# A minibinder at the surface of a SET domain protein

The target is a SET domain-containing protein from Bacteroidota: MLYVKKSKLPKAGKGLFTDTEIQKGEIVCEYEGEKVTWKECLRRNENQEGKGGYYFHITDRNCIDAQHTLWALGRYANDAGGTSKVVGLKNNAKYEVIKNKPYIVAIKKINANEEIFVSYGKAYWDAMMED

The starting design is an 85-residue minibinder: SRRERLAERFRRLMQEVKKYRPPGPIPLFFLFLLGPKAPDIKGYRKGVKIAERILSENKKISEEKREELLRELRETLEELEEEEQ

This is the structural model for those sequences.
Amino acid sequence: MLYVKKSKLPKAGKGLFTDTEIQKGEIVCEYEGEKVTWKECLRRNENQEGKGGYYFHITDRNCIDAQHTLWALGRYANDAGGTSKVVGLKNNAKYEVIKNKPYIVAIKKINANEEIFVSYGKAYWDAMMED
Amino acid sequence: SRRERLAERFRRLMQEVKKYRPPGPIPLFFLFLLGPKAPDIKGYRKGVKIAERILSENKKISEEKREELLRELRETLEELEEEEQ
């Protein structure tokens, strides 16, 4: 079972955790949220109605906005390789689109009560940094 | 205007780059680059650097396609810098 509590990464807010062991290759969860179009994501971002990076593009007609869907577990997974690094904490999952749905999938065994960490990609963090 | 045409060309090139992104959340600045408002010249430079990162990290893009997109982005940036003067 997955649960949410304060992340082990400093200043990362909440994180996603498992109370059971997850094997390499197992689906951790779906990245759930409000189903929207790409055009709607662009419109929302232009108006800055949401401040978080919770948009997930699958196709132009199938995007997820998890900004306000606080019940959705996938939005809480942090990136251990981002700006808030801790020695010994490494990414253990990846995003994957399967049959037109976005998932978090384990890339190695995840022990009970470990935090789920997933790479957002280097470009994500470069885009978040102000130059 | 020339600036408007260059902005649209840049947006179109970034739409192609979007196809090579790994699955995952989209950074808000990348969304901004694809939206109707044009960034300033610093934003265009940042956009090219982001595109370079995306294309260099994608394992499926051919070297030929990567070089083509980067060339077009850099040429478009150069022309936008000329318009800034």

On the target, the site includes a helix bearing W38, L42 and N45, strand residues Y55, F56, H57 and Y95, and a helix running from K122 to M128. The binder meets it with three helices and their connecting loops. All structures and effects on binding described here are computational predictions, not measurements.

## The binder's second and third helices

Step 1 combines L34F and I50K, which are predicted to leave the binder far less able to bind. Binder L34 originally rests against target W38, and I50 against target A127; the variant cannot be placed with confidence. Either a rigid ring or a charge at these nonpolar contacts could be responsible.

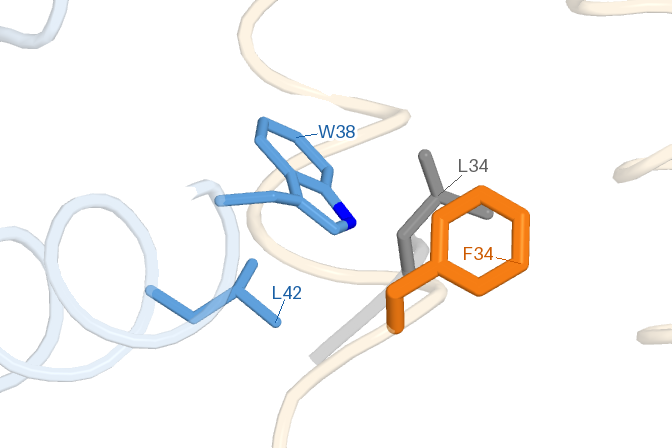
L34F beside target W38 and L42, with the old side chain gray, the new one orange and target residues blue. Dashes in these pictures mark polar contacts in a single prediction; the text follows the consensus of the predictions, so the two can differ.

In step 2, I50V alone is neutral for predicted affinity. The shorter valine keeps target A127 and also meets D126, while binder P27 and F29 gain contacts with target M128 and A127, respectively. The starting design remains the running best.

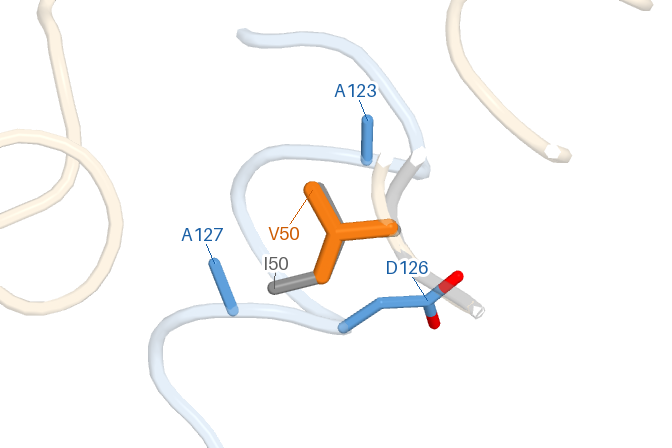
I50V with target A123, D126 and A127.

In step 3, L34M is expected to strengthen the complex, and it enters the running best. Both side chains lie against target W38, so the contacts alone do not explain the gain. Flexible, sulfur-containing methionine may fit the indole ring more comfortably.

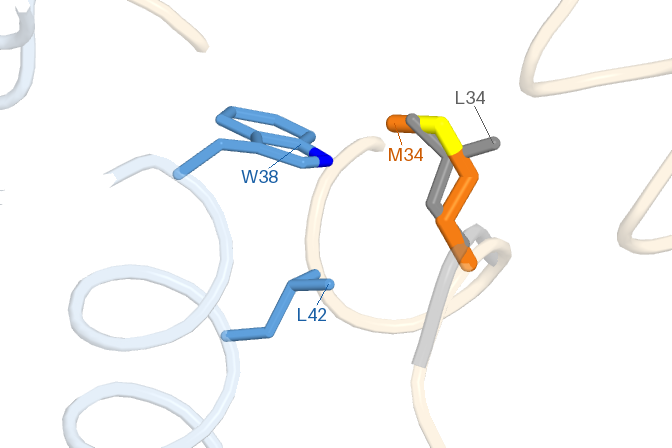
L34M with target W38 and L42.

Step 4 pairs R21M with I50V, and modelled binding is impaired. Valine again touches target D126 and A127, while binder loop position 21 makes no lasting contact as either residue. The earlier neutrality of I50V casts suspicion on R21M, but the interface offers no explanation.

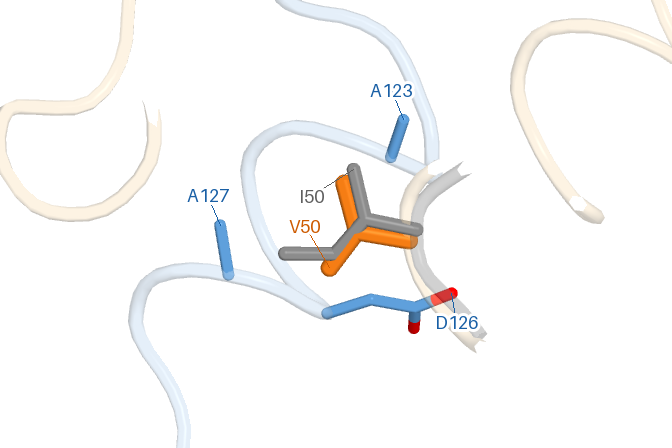
I50V, made alongside R21M, with target A123, D126 and A127.

In step 5, L31Q is strongly unfavorable for predicted binding. In the running best, binder L31 nestles among target W38, C41, N45 and Y55; with glutamine, no reliable pose emerges. A polar amide is probably a poor replacement for leucine between these aromatic side chains.

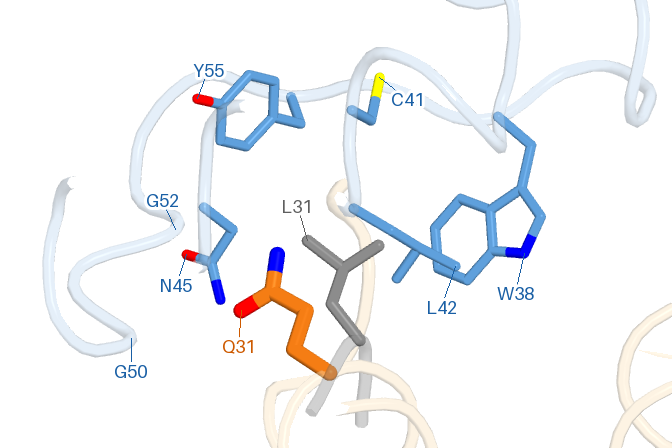
L31Q among target W38, C41, L42, N45, G50, G52 and Y55.

## The binder's proline-rich loop and adjoining helices

The G24M variant of step 6 is predicted to be less able to bind. Binder G24 only grazes target Y55, F56, H57 and Y95. Methionine reaches target Y124, while binder P25 exchanges that tyrosine for F56 and P27 gains target M128. The long side chain may crowd a loop that lies close to the target.

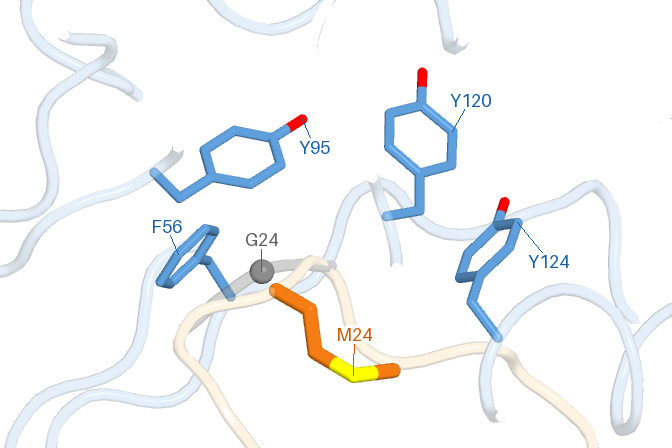
G24M with target F56, Y95, Y120 and Y124.

In step 7, L28P and F32A together enhance predicted affinity and join L34M in the running best. At the start of the binder's second helix, P28 preserves the backbone hydrogen bond to target N45. It trades leucine's contacts with target K51 and Y55 for G50 and G52, keeping G53. Binder position 32 merely brushes target N45 before and after; P27 gains target M128, and P23 loses V97. Proline may steady the helix's first turn against this glycine-rich target loop, though neither substitution is tested alone.

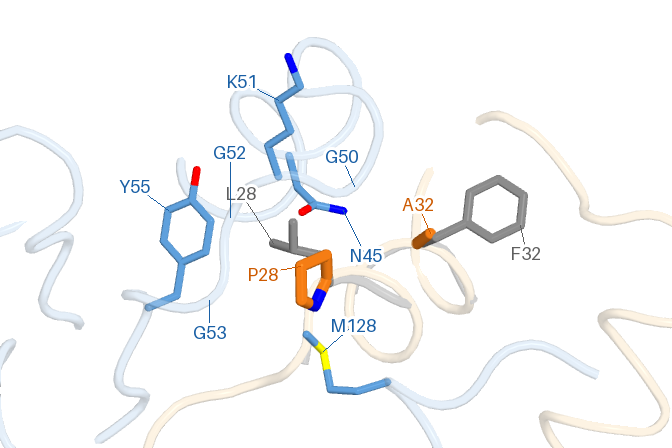
L28P and F32A with target N45, G50, K51, G52, G53, Y55 and M128.

Step 8 introduces P23F and G24Y, which are expected to weaken the complex greatly. Binder P23 sits against target F56 and Y95, but F23 turns up beside A123. Y24 takes over the vacated rings and forms a backbone hydrogen bond with target Y120. Fitting two bulky aromatics apparently rearranges the loop, at a cost the new bond does not repay.

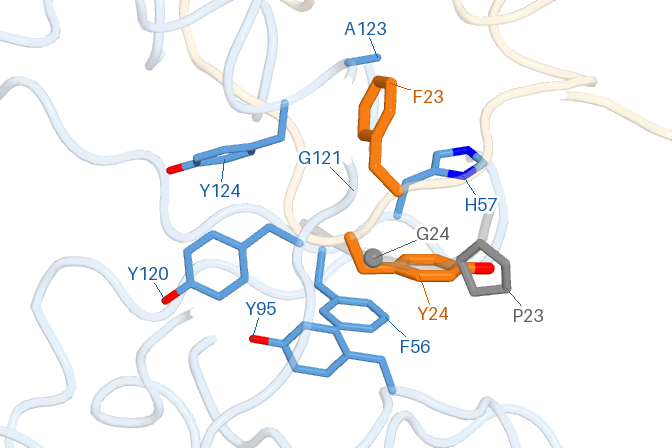
P23F and G24Y with target F56, H57, Y95, Y120, G121, A123 and Y124, the old binder laid onto the new pose.

With P25G and R53W in step 9, modelled binding is severely impaired. Binder P25 fits against target Y95, Y120 and Y124, whereas glycine makes only glancing contacts. In the binder's third helix, W53 meets target A123 and Y124 but forfeits arginine's salt bridge to D126. The pose shifts, and binder Q15 loses its hydrogen bond to target W38. Relief from the like charge of target K122 seemingly cannot offset these losses.

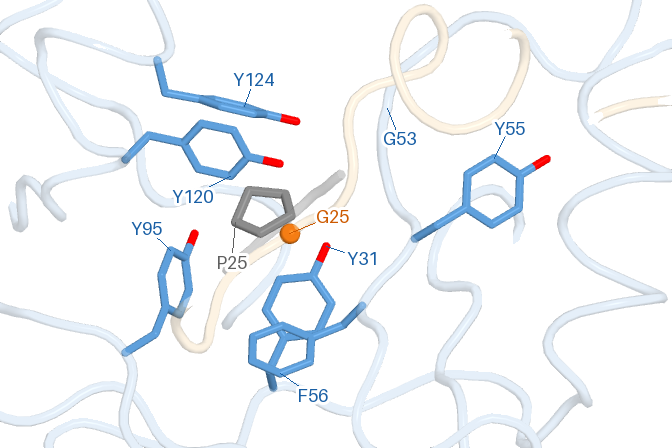
P25G with target Y31, G53, Y55, F56, Y95, Y120 and Y124.

In step 10, G24N with I26T is neutral for predicted binding, and the running best stands. Binder N24 touches target Y95 and hydrogen-bonds to the Y120 backbone. T26 loses isoleucine's contact with target H57, but retains W38 and the backbone pairing with Y55, adding another hydrogen bond there. Binder P25 moves from target Y120 and Y124 to Y31 and F56. New polar bonds may balance lost packing.

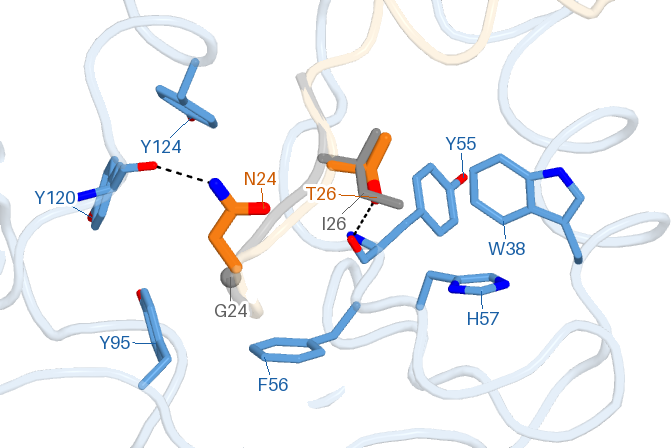
I26T and G24N with target W38, Y55, F56, H57, Y95, Y120 and Y124.

## The interface around the target's K122–M128 helix

Step 11 brings P27I and E57L, predicted to leave the binder much less able to bind. Binder I27 keeps proline's contacts with target Y124 and A127 but loses M128. In the third helix, L57 scarcely reaches target K122, against which glutamate rested, and binder I54 loses target A123. A looser loop, the removal of a complementary charge, or both could account for this.

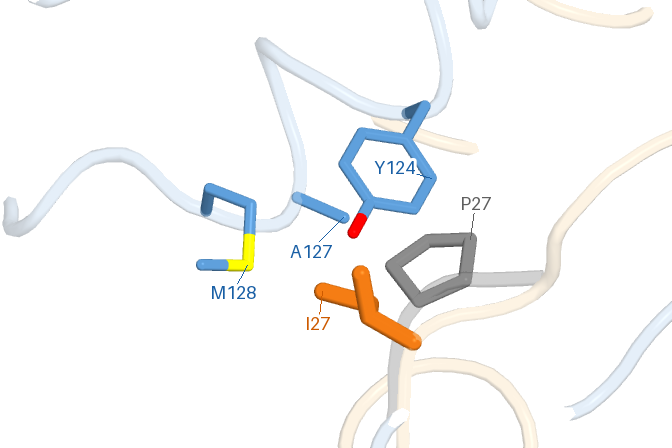
P27I with target Y124, A127 and M128.

In step 12, I50V on the present running best is again neutral for predicted affinity and is not retained. Valine adds target D126 to the A127 contact, and binder F29 settles against A127. Either branched hydrophobic residue appears adequate here.

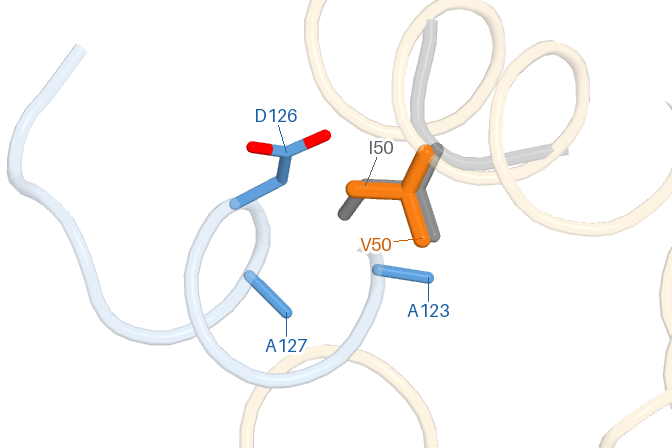
I50V beside target A123, D126 and A127.

## The target's W38 helix and the edges of the site

Step 13 combines P25D and L31Q, which are expected to weaken the complex sharply. Binder P25 had lain among the target's tyrosines, and L31 against target W38, L42, N45 and Y55; the variant has no dependable pose. L31Q alone did the same earlier, so the effect of aspartate cannot be separated.

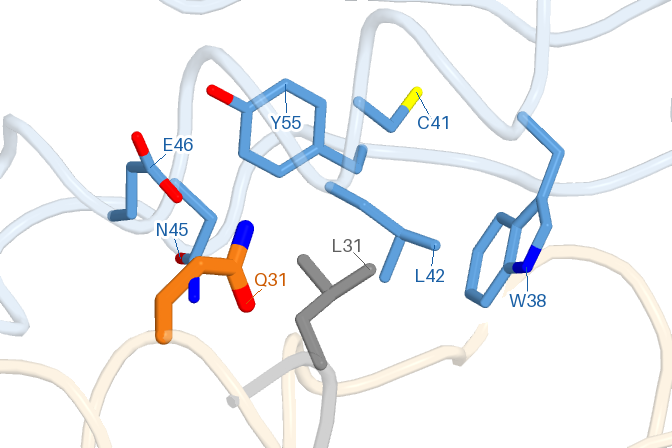
L31Q with target W38, C41, L42, N45, E46 and Y55, the variant laid onto the earlier design's pose.

With Q15W and F29I in step 14, modelled binding is badly impaired. In the binder's first helix, W15 lies against target W38 and L42 but gives up glutamine's hydrogen bond to W38. Binder I29 contacts target A127, which phenylalanine only skimmed, while P28 loses target G53. Added nonpolar contact may be a poor exchange for the hydrogen bond, though either substitution could be at fault.

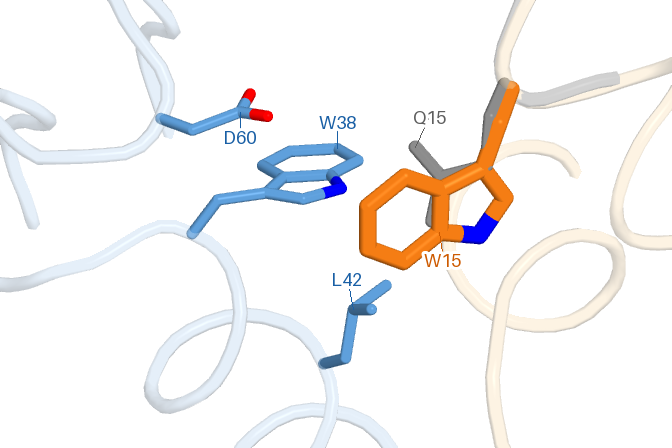
Q15W with target W38, L42 and D60.

In step 15, F29W with P36Q is unfavorable for predicted binding. Binder W29 makes fuller contact with target A127, and loop residue Q36 replaces proline's packing against target E46 with a backbone hydrogen bond. Binder P25 moves off target Y120 and Y124, and P27 loses target M128. The larger ring may displace these prolines, or losing P36 may loosen its own loop.

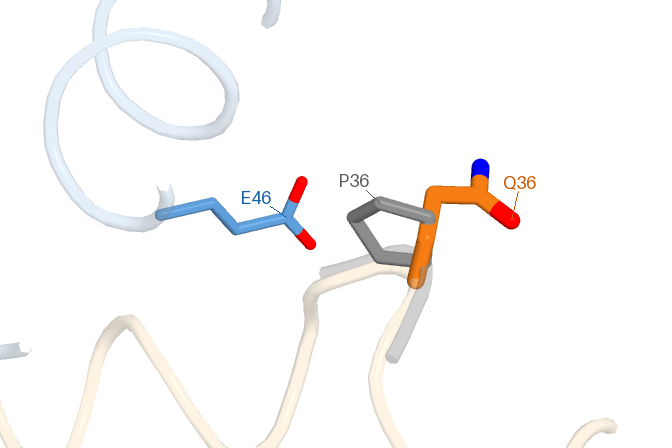
P36Q with target E46.

The K46F variant of step 16 is predicted to be far less able to bind. From the binder's third helix, K46 hydrogen-bonds to the backbone of target A127 and M129 and lies near D131. Phenylalanine touches only target E130, and binder P23 loses target F56 and Y95. Lysine probably caps the end of the target helix, where carbonyls and acidic residues favor a positively charged donor.

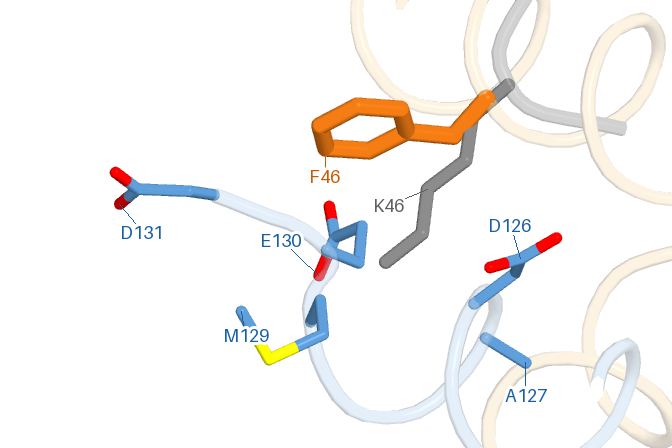
K46F with target D126, A127, M129, E130 and D131.

## What the target asks of a binder

The best design overall carries L28P, F32A and L34M, and its confidently modelled interface is predicted to bind far better than the starting one: SRRERLAERFRRLMQEVKKYRPPGPIPPFFLALMGPKAPDIKGYRKGVKIAERILSENKKISEEKREELLRELRETLEELEEEEQ

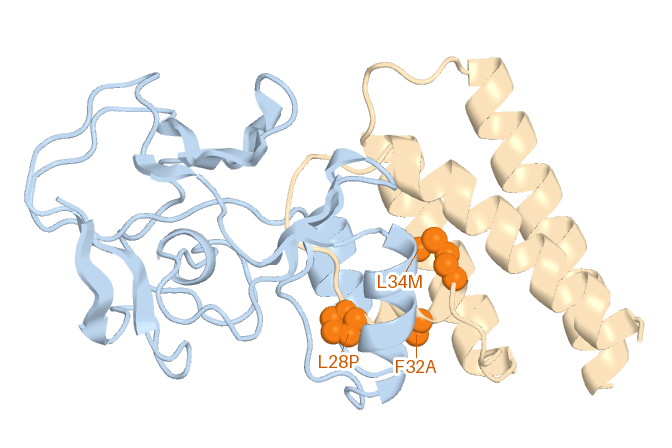
The final complex, with the target pale blue, the binder pale orange and side chains that differ from the start as orange spheres.

The predictions favor flexible, nonpolar side chains around target W38: leucine at binder position 31 and methionine at 34. They favor a compact binder loop, with P23, P25 and P27 against the target's aromatic residues and backbone pairing between position 26 and target Y55. Binder P28 and A32 are favored as a pair, and position 50 accepts isoleucine or valine.

At the rim, the clearest preference is for binder K46, donating hydrogen bonds to the target backbone. The best design also keeps Q15 at target W38, K18 at D60, R53 at D126 and E57 at K122, although none is tested alone. The predictions argue against glutamine at binder position 31, bulky residues at 24, and exchanging polar partners for aromatic rings merely to add contact.